The site on the cyanophage baseplate Pam3 plug gp18 domain-containing protein posed a mixed chemical problem. Methionine and aromatic side chains lay along its strands, with glutamates close by, so a nanobody had to cover a greasy surface while accommodating negative charge. All structures and changes in binding described here were predicted by computation, and none was measured.

Target sequence: MIMQQIPVTQSPHQEQTFEFNGTKIRLTLRFNSVGRFWAMDVFELVNQKQICTGQALACGVPLLVRSTQPYFFFLEDESGAELDPMEISDLGTRCFLYIGEKSS

Starting nanobody, numbered sequentially along the chain: ELQLVESGGGLVQAGGSLTVSCAASGRSISKVILGWSRQAPGKERELVAVIFRRGYLMYADTVKGRFTISRDNAKNTLYLQMNSLKPEDTAMYYCAAAELGRVLKNYWGQGTQVTVSG

Co-folded model of the target and the binder:
């Protein structure tokens, strides 16, 4: 099983590009202060394809599993309580973001 | 340190069934993400199935509906029940674990061979 940690911060709007299994990905993370959740946008640079917009981050469950791309995201709550990141400060401190390979 | 040992591989006729097991030691499997991968000769290793701590399951399209991943936390053991086996399922099957946190740790077993004839 191939998983890779994505370094993240508490900045309420952050963007990075990285490569996973030959795919170049632009990841945007935003904190929604009204709804009290972190959201992600995923864009594939070579294909110029928006994979998702405003995907809410939840801990302990695979994200984007049912879409067609060969990867998923996973947010780990290091405390073990499986609590979603409802505060700006939760990301990169208690909640850690990963990308993992789907098999097909 | 988590150690993984696969067993239960063997020769089976096409259309048959087989269960492979992965015994874990040194640490409880209840806190890791577990999965099975396979590698056929001359091919890249591919992920077959994953079970997450909260019980969510993920399967490769090629095995969906035929294979079932499960775990028994009391026995510290991961299982893969394989039904309706095809010759293209022939591969070395590897147990895998991912321990998440500030430092990602990956663990692999030695593999167990599954050969599907006919």
């Amino acid at each position: 099983m191939i998983m890779q940690q994505i370094p993240v911060t508490q900045s309420p709007h952050q963007e990075q590009t990285f490569e996973f299994n030959g795919t170049k990905i632009r990841l945007t993370l935003r904190f929604n202060s009204v709804g009290r959740f972190w959201a992600m946008d995923v864009f594939e640079l070579v294909n110029q394809k928006q994979i998702c917009t405003g995907q809410a981050l939840a801990c302990g469950v695979p994200l984007l599993v049912r879409s067609t791309q060969p990867y998923f995201f996973f947010l780990e709550d290091e405390s073990g309580a499986e609590l979603d990141p409802m505060e700006i400060s939760d990301l990169g401190t208690r909640c850690f973001l990963y990308i993992g390979e789907k098999s097909s | 340190e988590l150690q993984l040992v696969e067993s239960g591989g063997g020769l089976v006729q096409a259309g048959g069934s087989l269960t492979v097991s992965c015994a874990a030691s040194g640490r409880s499997i209840s806190k890791v993400i577990l999965g099975w991968s396979r590698q056929a000769p001359g091919k890249e290793r591919e992920l077959v199935a994953v079970i997450f701590r909260r019980g969510y399951l993920m399967y490769a399209d090629t095995v969906k509906g035929r294979f079932t991943i499960s775990r028994d936390n009391a026995k510290n053991t991961l299982y893969l029940q394989m039904n309706s086996l095809k010759p293209e399922d022939t591969a070395m099957y590897y147990c895998a674990a991912a321990e998440l946190g500030r430092v990602l740790k990956n663990y692999w077993g030695q593999g167990t061979q599954v050969t599907v004839s006919g």

At the start, binder Ile33 in CDR1, Phe52 in CDR2 and Leu100 in CDR3 gathered around target Phe74. Binder Arg53 formed salt bridges with target Glu76 and Glu82, and binder Arg102 paired with target Glu78. Each design was made from the best one so far, called the parent.

Mutating Val103 to Tyr in CDR3 gave a design that ranked higher. The valine had made no lasting contact, whereas the tyrosine grazed target Gln5 and Tyr98, and neighbouring binder Arg102 gained a backbone hydrogen bond to Gln5. With so little direct contact, the benefit may have come from how the loop settled against the target strand. This design became the parent.

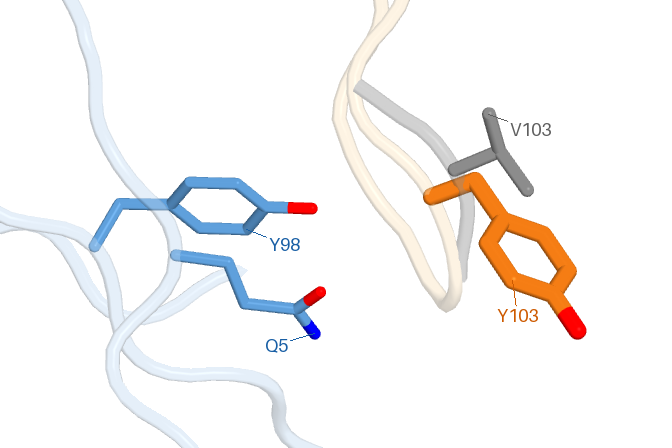
Val103 to Tyr near target Gln5 and Tyr98, with the old side chain in gray, the new one in orange and target residues in blue. Throughout, dashed lines are the polar contacts of just the one model drawn; some don't hold up in repeat predictions, and the text doesn't count them.

With Leu100 to His, predicted affinity fell sharply. The leucine had nestled among target Met3, Phe74, Glu76 and Tyr98, and the mutant could not be placed reliably on the target. A flat, polar imidazole was probably a poor substitute for a branched hydrocarbon in these largely nonpolar surroundings.

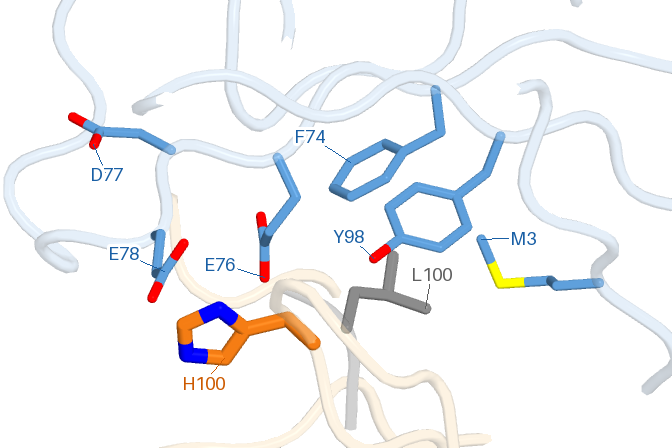
Leu100 to His, with target Met3, Phe74, Glu76 and Tyr98.

Ile33 to Leu together with Tyr56 to Phe left the ranking about the same. Leu33 kept target Met1 and Met3 but let go of Phe74. Phe56 still lay against target Pro62 and added Val61, while binder Met58 reached target Lys102. These conservative changes may have been harmless or may have offset each other, and the parent was kept.

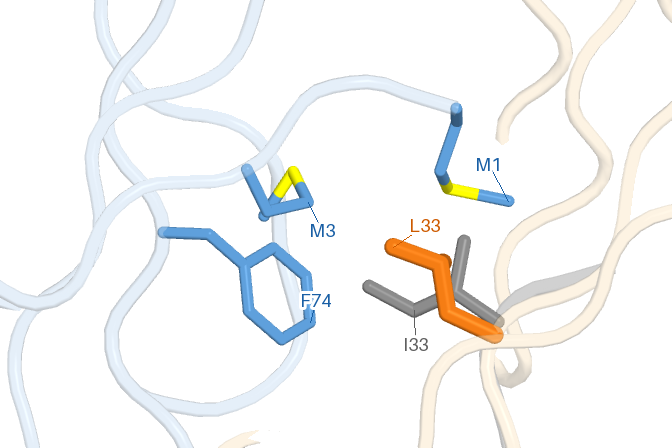
Ile33 to Leu beside target Met1, Met3 and Phe74.

The design combining Ile33 to Val with Tyr56 to Phe ranked lower. Val33 held target Met1 and Phe74 but lost Met3, and binder Trp108 came away from Met1. Phe56 again covered target Val61 and Pro62. Only residue 33 distinguished this design from the preceding one, which suggested that valine was too short to fill the space as well as leucine.

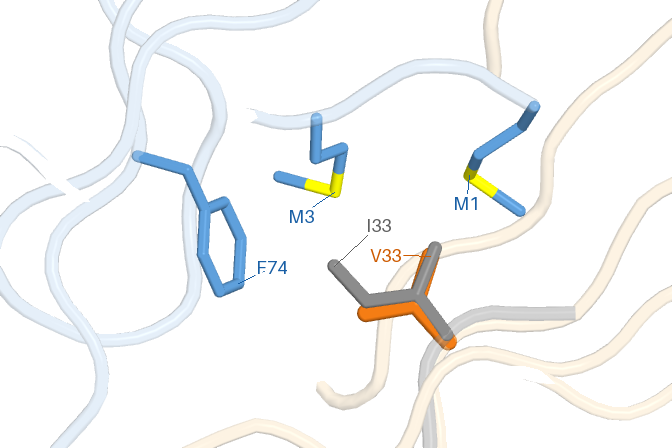
Ile33 to Val beside target Met1, Met3 and Phe74.

Leu100 to Lys with Tyr103 to Arg was expected to reduce affinity greatly. Lys100 gave up the leucine's hydrophobic contacts for a salt bridge with target Glu78, and Arg103 found no stable partner. The nanobody shifted on the target, and binder Arg53 lost its bridge to target Glu82. As with histidine, lost nonpolar packing at position 100 was a plausible cause, though the removal of Tyr103 could have contributed.

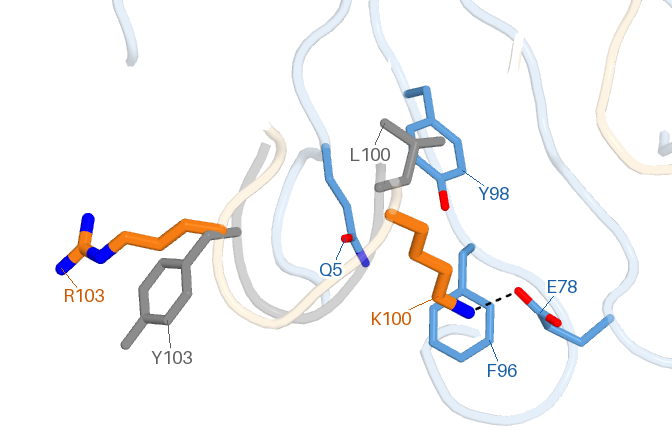
Leu100 to Lys and Tyr103 to Arg near target Gln5, Glu78, Phe96 and Tyr98, with the old binder overlaid on the new pose.

Ile33 to Glu, made alone, ranked worse. The glutamate stayed against target Phe74 but lost Met1 and Met3, and its carboxylate sat near that of target Glu76. The salt bridge to target Glu82 passed from binder Arg53 to Arg54. Charge repulsion and poorer cover of the methionines probably both counted against it.

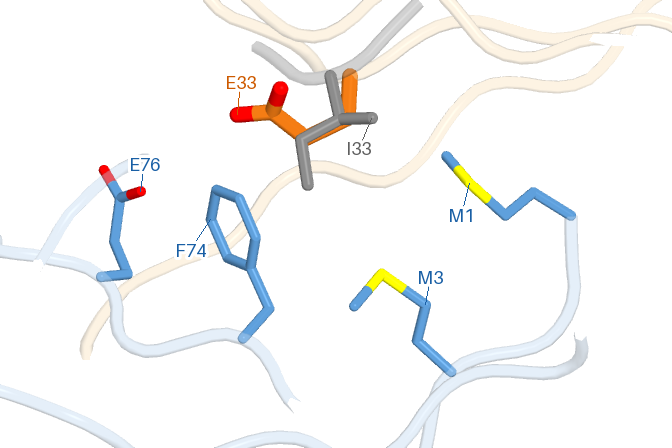
Ile33 to Glu, with target Met1, Met3, Phe74 and Glu76.

Predicted affinity fell when Arg53 to Asn was paired with Tyr56 to Glu. Asn53 still reached target Glu76 and Glu82, but through hydrogen bonds in place of salt bridges, and Glu56 remained on target Pro62. Each mutation made CDR2 more negative, which likely suited this acidic part of the target poorly.

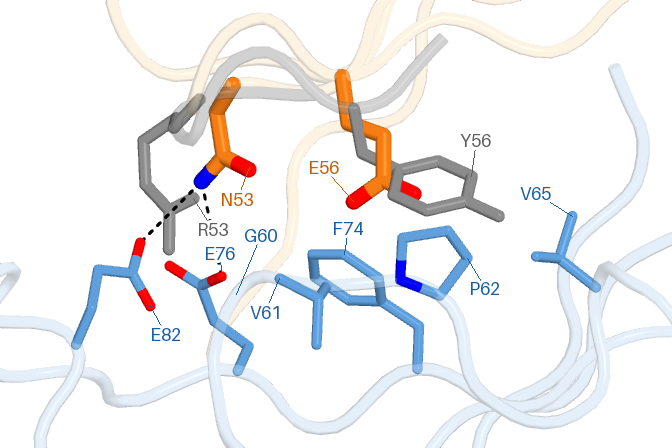
Arg53 to Asn and Tyr56 to Glu, with target Pro62, Glu76 and Glu82.

Arg54 to Lys with Met58 to Ile ranked better. Lys54 reproduced the arginine's contacts, hydrogen bonding to the backbone of target Cys59 and lying along Gly60, Val61 and Glu82. Ile58 kept target Val65 and Phe72 and added Lys102, while binder Leu47 moved from target Ser103 to Lys102. The stiffer, branched isoleucine may have fitted more snugly, but neither mutation was tested alone. Both were carried into the new parent.

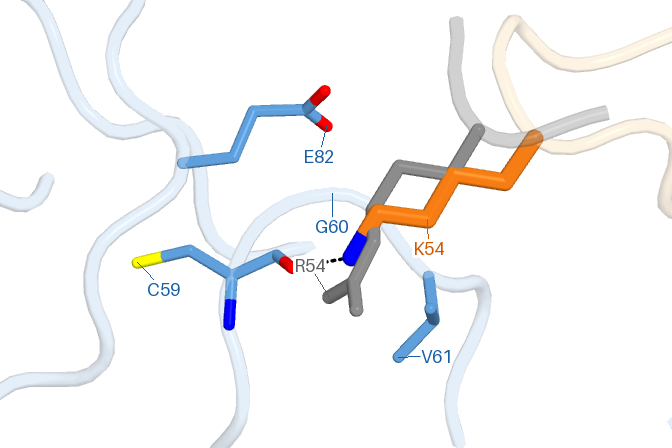
Arg54 to Lys beside target Cys59, Gly60, Val61 and Glu82.

A design carrying Phe52 to Arg and Gly101 to Ile ranked far lower, and no dependable bound structure emerged. In the parent, Phe52 had rested on target Pro62, Phe72 and Phe74, and the Gly101 backbone had hydrogen bonded to target Tyr98. A charge in that aromatic patch, new bulk where the loop approached the target, or both could have been responsible.

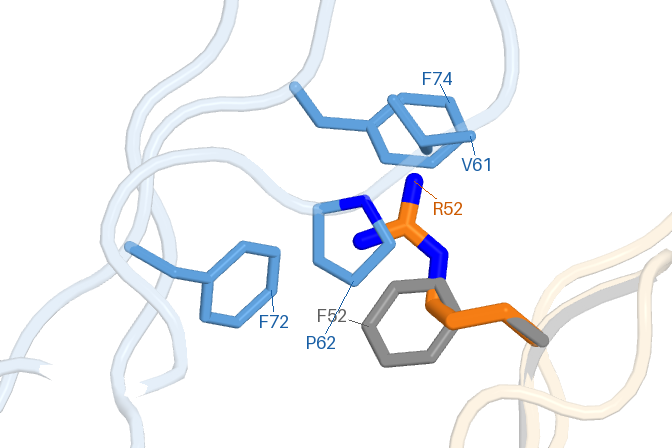
Phe52 to Arg near target Val61, Pro62, Phe72 and Phe74, with the variant overlaid on the parent's pose.

With Val32 to Asp and Ala96 to Trp, predicted affinity rose substantially. Ala96 had only brushed target Met1, whereas the large indole lay against Ile2. Binder Ala98 and Leu104 picked up target Met3 and Gln4, respectively, and binder Leu47 met target Glu101. In exchange, binder Ile33 left target Met1, and binder Lys54 left target Cys59 and Gly60. Residue 32 had no persistent contact in either form, so better packing along the target's N-terminal segment seemed the likelier explanation, although an indirect effect of the aspartate remained possible. The design became the parent, with both mutations.

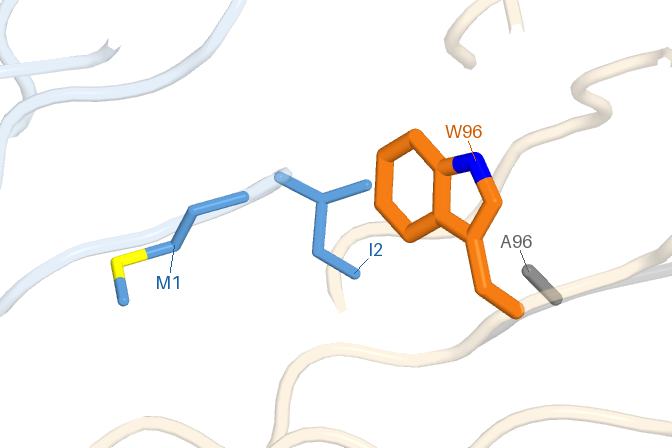
Ala96 to Trp beside target Met1 and Ile2.

Gly101 to Asp plus Asn106 to Gly ranked far worse. Gly101 had offered its backbone to target Tyr98, while Asn106 had leaned on target Ile2 and hydrogen bonded to the Met3 backbone. The mutant's placement was too uncertain to interpret. Aspartate may have crowded the loop or repelled nearby target Glu76, and glycine at 106 left no side chain to hold the N-terminal segment.

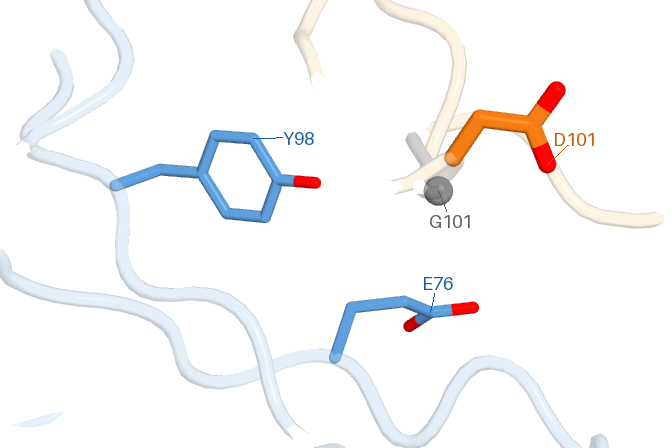
Gly101 to Asp near target Glu76 and Tyr98, with the variant overlaid on the parent's pose.

Ile33 to Thr with Tyr103 to Met was expected to reduce affinity markedly. Threonine only skimmed target Met3 and Phe74, where isoleucine had been well seated, and Met103 made glancing contact with target Gln5 and Tyr98. Binder Lys54 stayed beside target Glu82 but lost the salt bridge it had formed in the parent. A smaller, more polar residue 33 probably loosened the hydrophobic centre, although the loss of the tyrosine could also have mattered.

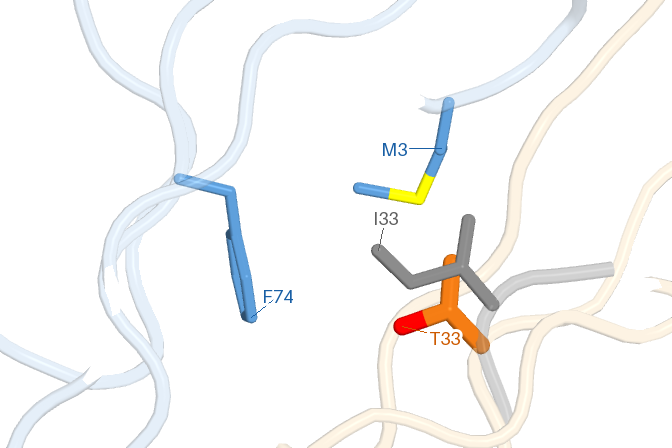
Ile33 to Thr beside target Met3 and Phe74.

Combining Arg53 to Phe with Tyr56 to Val gave a design that ranked much lower. Phe53 contacted target Phe74 and Glu82 but could not replace the salt bridge to Glu76, and the shorter Val56 kept target Pro62 while losing Val61. The bridge from binder Lys54 to target Glu82 also disappeared. New aromatic contact apparently did not repay the lost charge pairing and reduced cover of the target loop.

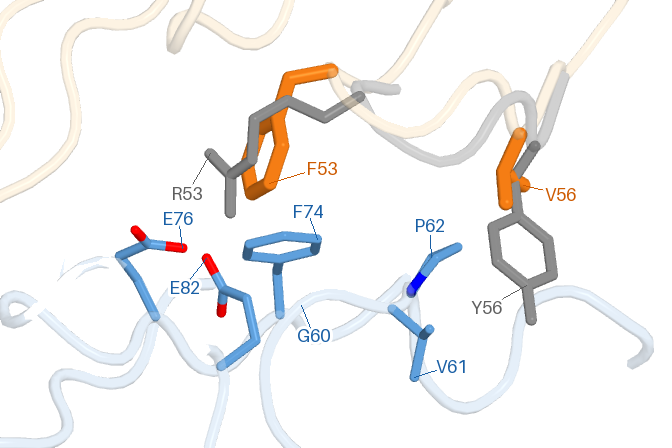
Arg53 to Phe and Tyr56 to Val, with target Val61, Pro62, Phe74, Glu76 and Glu82.

After Arg53 to Lys and Asn106 to Thr, predicted affinity was essentially unchanged. Lys53 kept the salt bridge to target Glu76 and also paired with Glu82. Thr106 stayed on target Ile2 without the hydrogen bond to the Met3 backbone. Positive charge at position 53 seemed to matter more than which side chain supplied it, though a gain there might have masked a loss at 106. Neither mutation was kept.

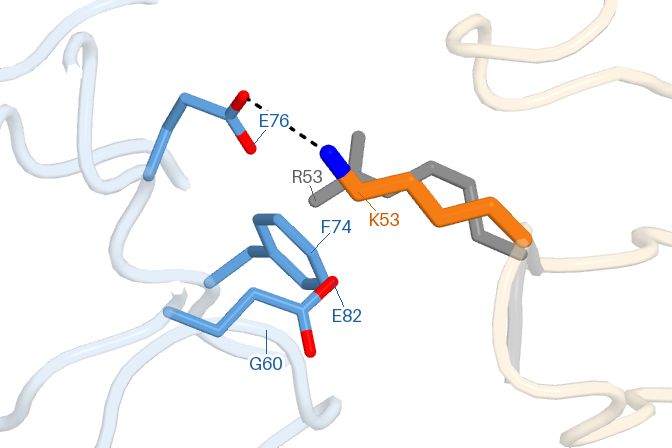
Arg53 to Lys, with target Gly60, Phe74, Glu76 and Glu82.

Ile33 to Leu alongside Tyr56 to Met ranked much worse. Leu33 retained target Met3 but not Phe74, and Met56 retained target Pro62 but not Val61. Binder Ala98 also slipped off target Met3, and binder Leu47 lost a backbone hydrogen bond to target Ser104. Leu33 had earlier been tolerated with Phe56, hinting that a ring at 56 mattered, but the different parent weakened that comparison.

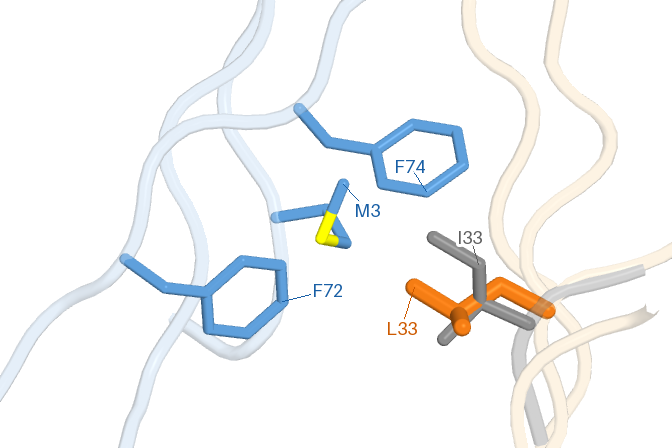
Ile33 to Leu, with target Met3, Phe72 and Phe74.

Predicted affinity fell with Ile33 to Val and Arg53 to Lys. Lys53 again bridged target Glu76 and Glu82, while Val33 touched target Met3 and missed Phe74. Because the lysine had appeared in a neutral design, valine was the likelier liability. In neither of its appearances did it span Met3 and Phe74 as isoleucine did.

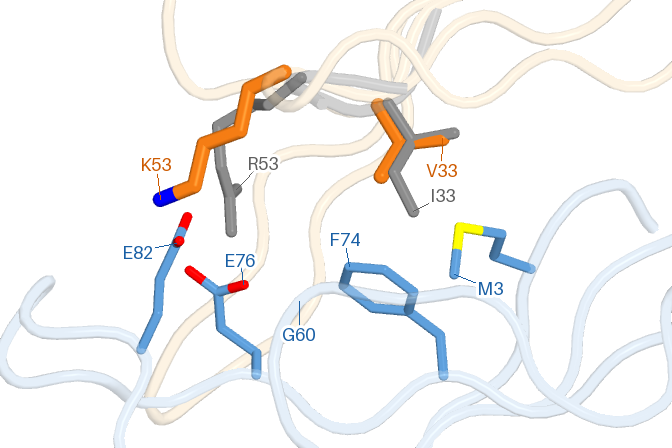
Arg53 to Lys and Ile33 to Val, with target Met3, Phe74, Glu76 and Glu82.

Lys54 to Gln with Ala98 to Ile ranked far lower. Gln54 traded the salt bridge with target Glu82 for a hydrogen bond, and Ile98 reached target Met1 as well as Met3. Binder Leu47 moved onto target Ser103, giving up Glu101, Lys102 and its hydrogen bond to Ser104. The lost charge, or extra bulk at 98 nudging the framework aside, may have outweighed the new packing.

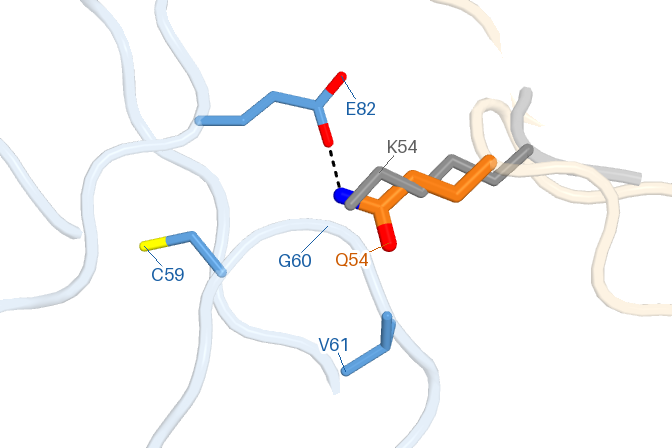
Lys54 to Gln beside target Cys59, Gly60, Val61 and Glu82.

The best design overall carried Val32 to Asp, Arg54 to Lys, Met58 to Ile, Ala96 to Trp and Val103 to Tyr. It ranked far higher than the starting nanobody, and its interface was predicted with confidence.

Final sequence: ELQLVESGGGLVQAGGSLTVSCAASGRSISKDILGWSRQAPGKERELVAVIFRKGYLIYADTVKGRFTISRDNAKNTLYLQMNSLKPEDTAMYYCWAAELGRYLKNYWGQGTQVTVSG

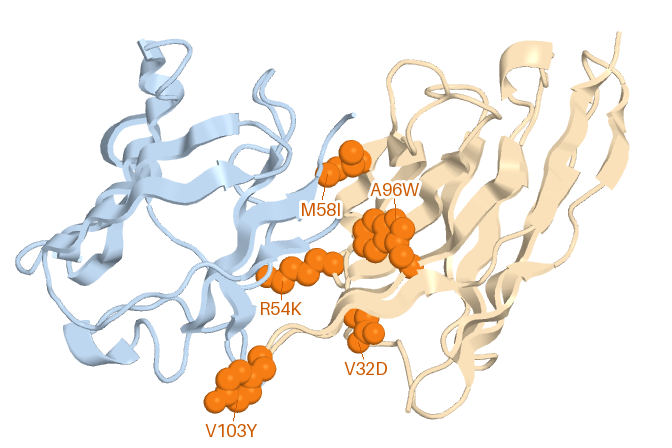
The whole final complex, with the target in pale blue, the binder in pale orange and side chains that differ from the start as orange spheres.

The predictions favored a hydrophobic centre of binder Ile33, Phe52 and Leu100 around target Phe74, extended by an aromatic residue at 56 over target Val61 and Pro62 and by binder Ile58 against target Val65 and Phe72. Beside it they favored positive charge: arginine or lysine at binder position 53 for target Glu76, and binder Lys54 for target Glu82. Binder Arg102, never varied, paired with target Glu78. Along the target's N-terminal segment, from Ile2 to Gln5, the preferred binder offered Trp96, a small Ala98, Leu104, Asn106 and Trp108, with Tyr103 at the edge. Designs fared worse when they shortened residue 33, put polar or charged groups in the centre, removed positive charge at 53 or 54, lost the ring at 56, or gave Gly101 a side chain. Most of these preferences came from paired mutations. The most direct evidence favored tyrosine over valine at binder position 103, and argued against histidine at 100 and glutamate at 33.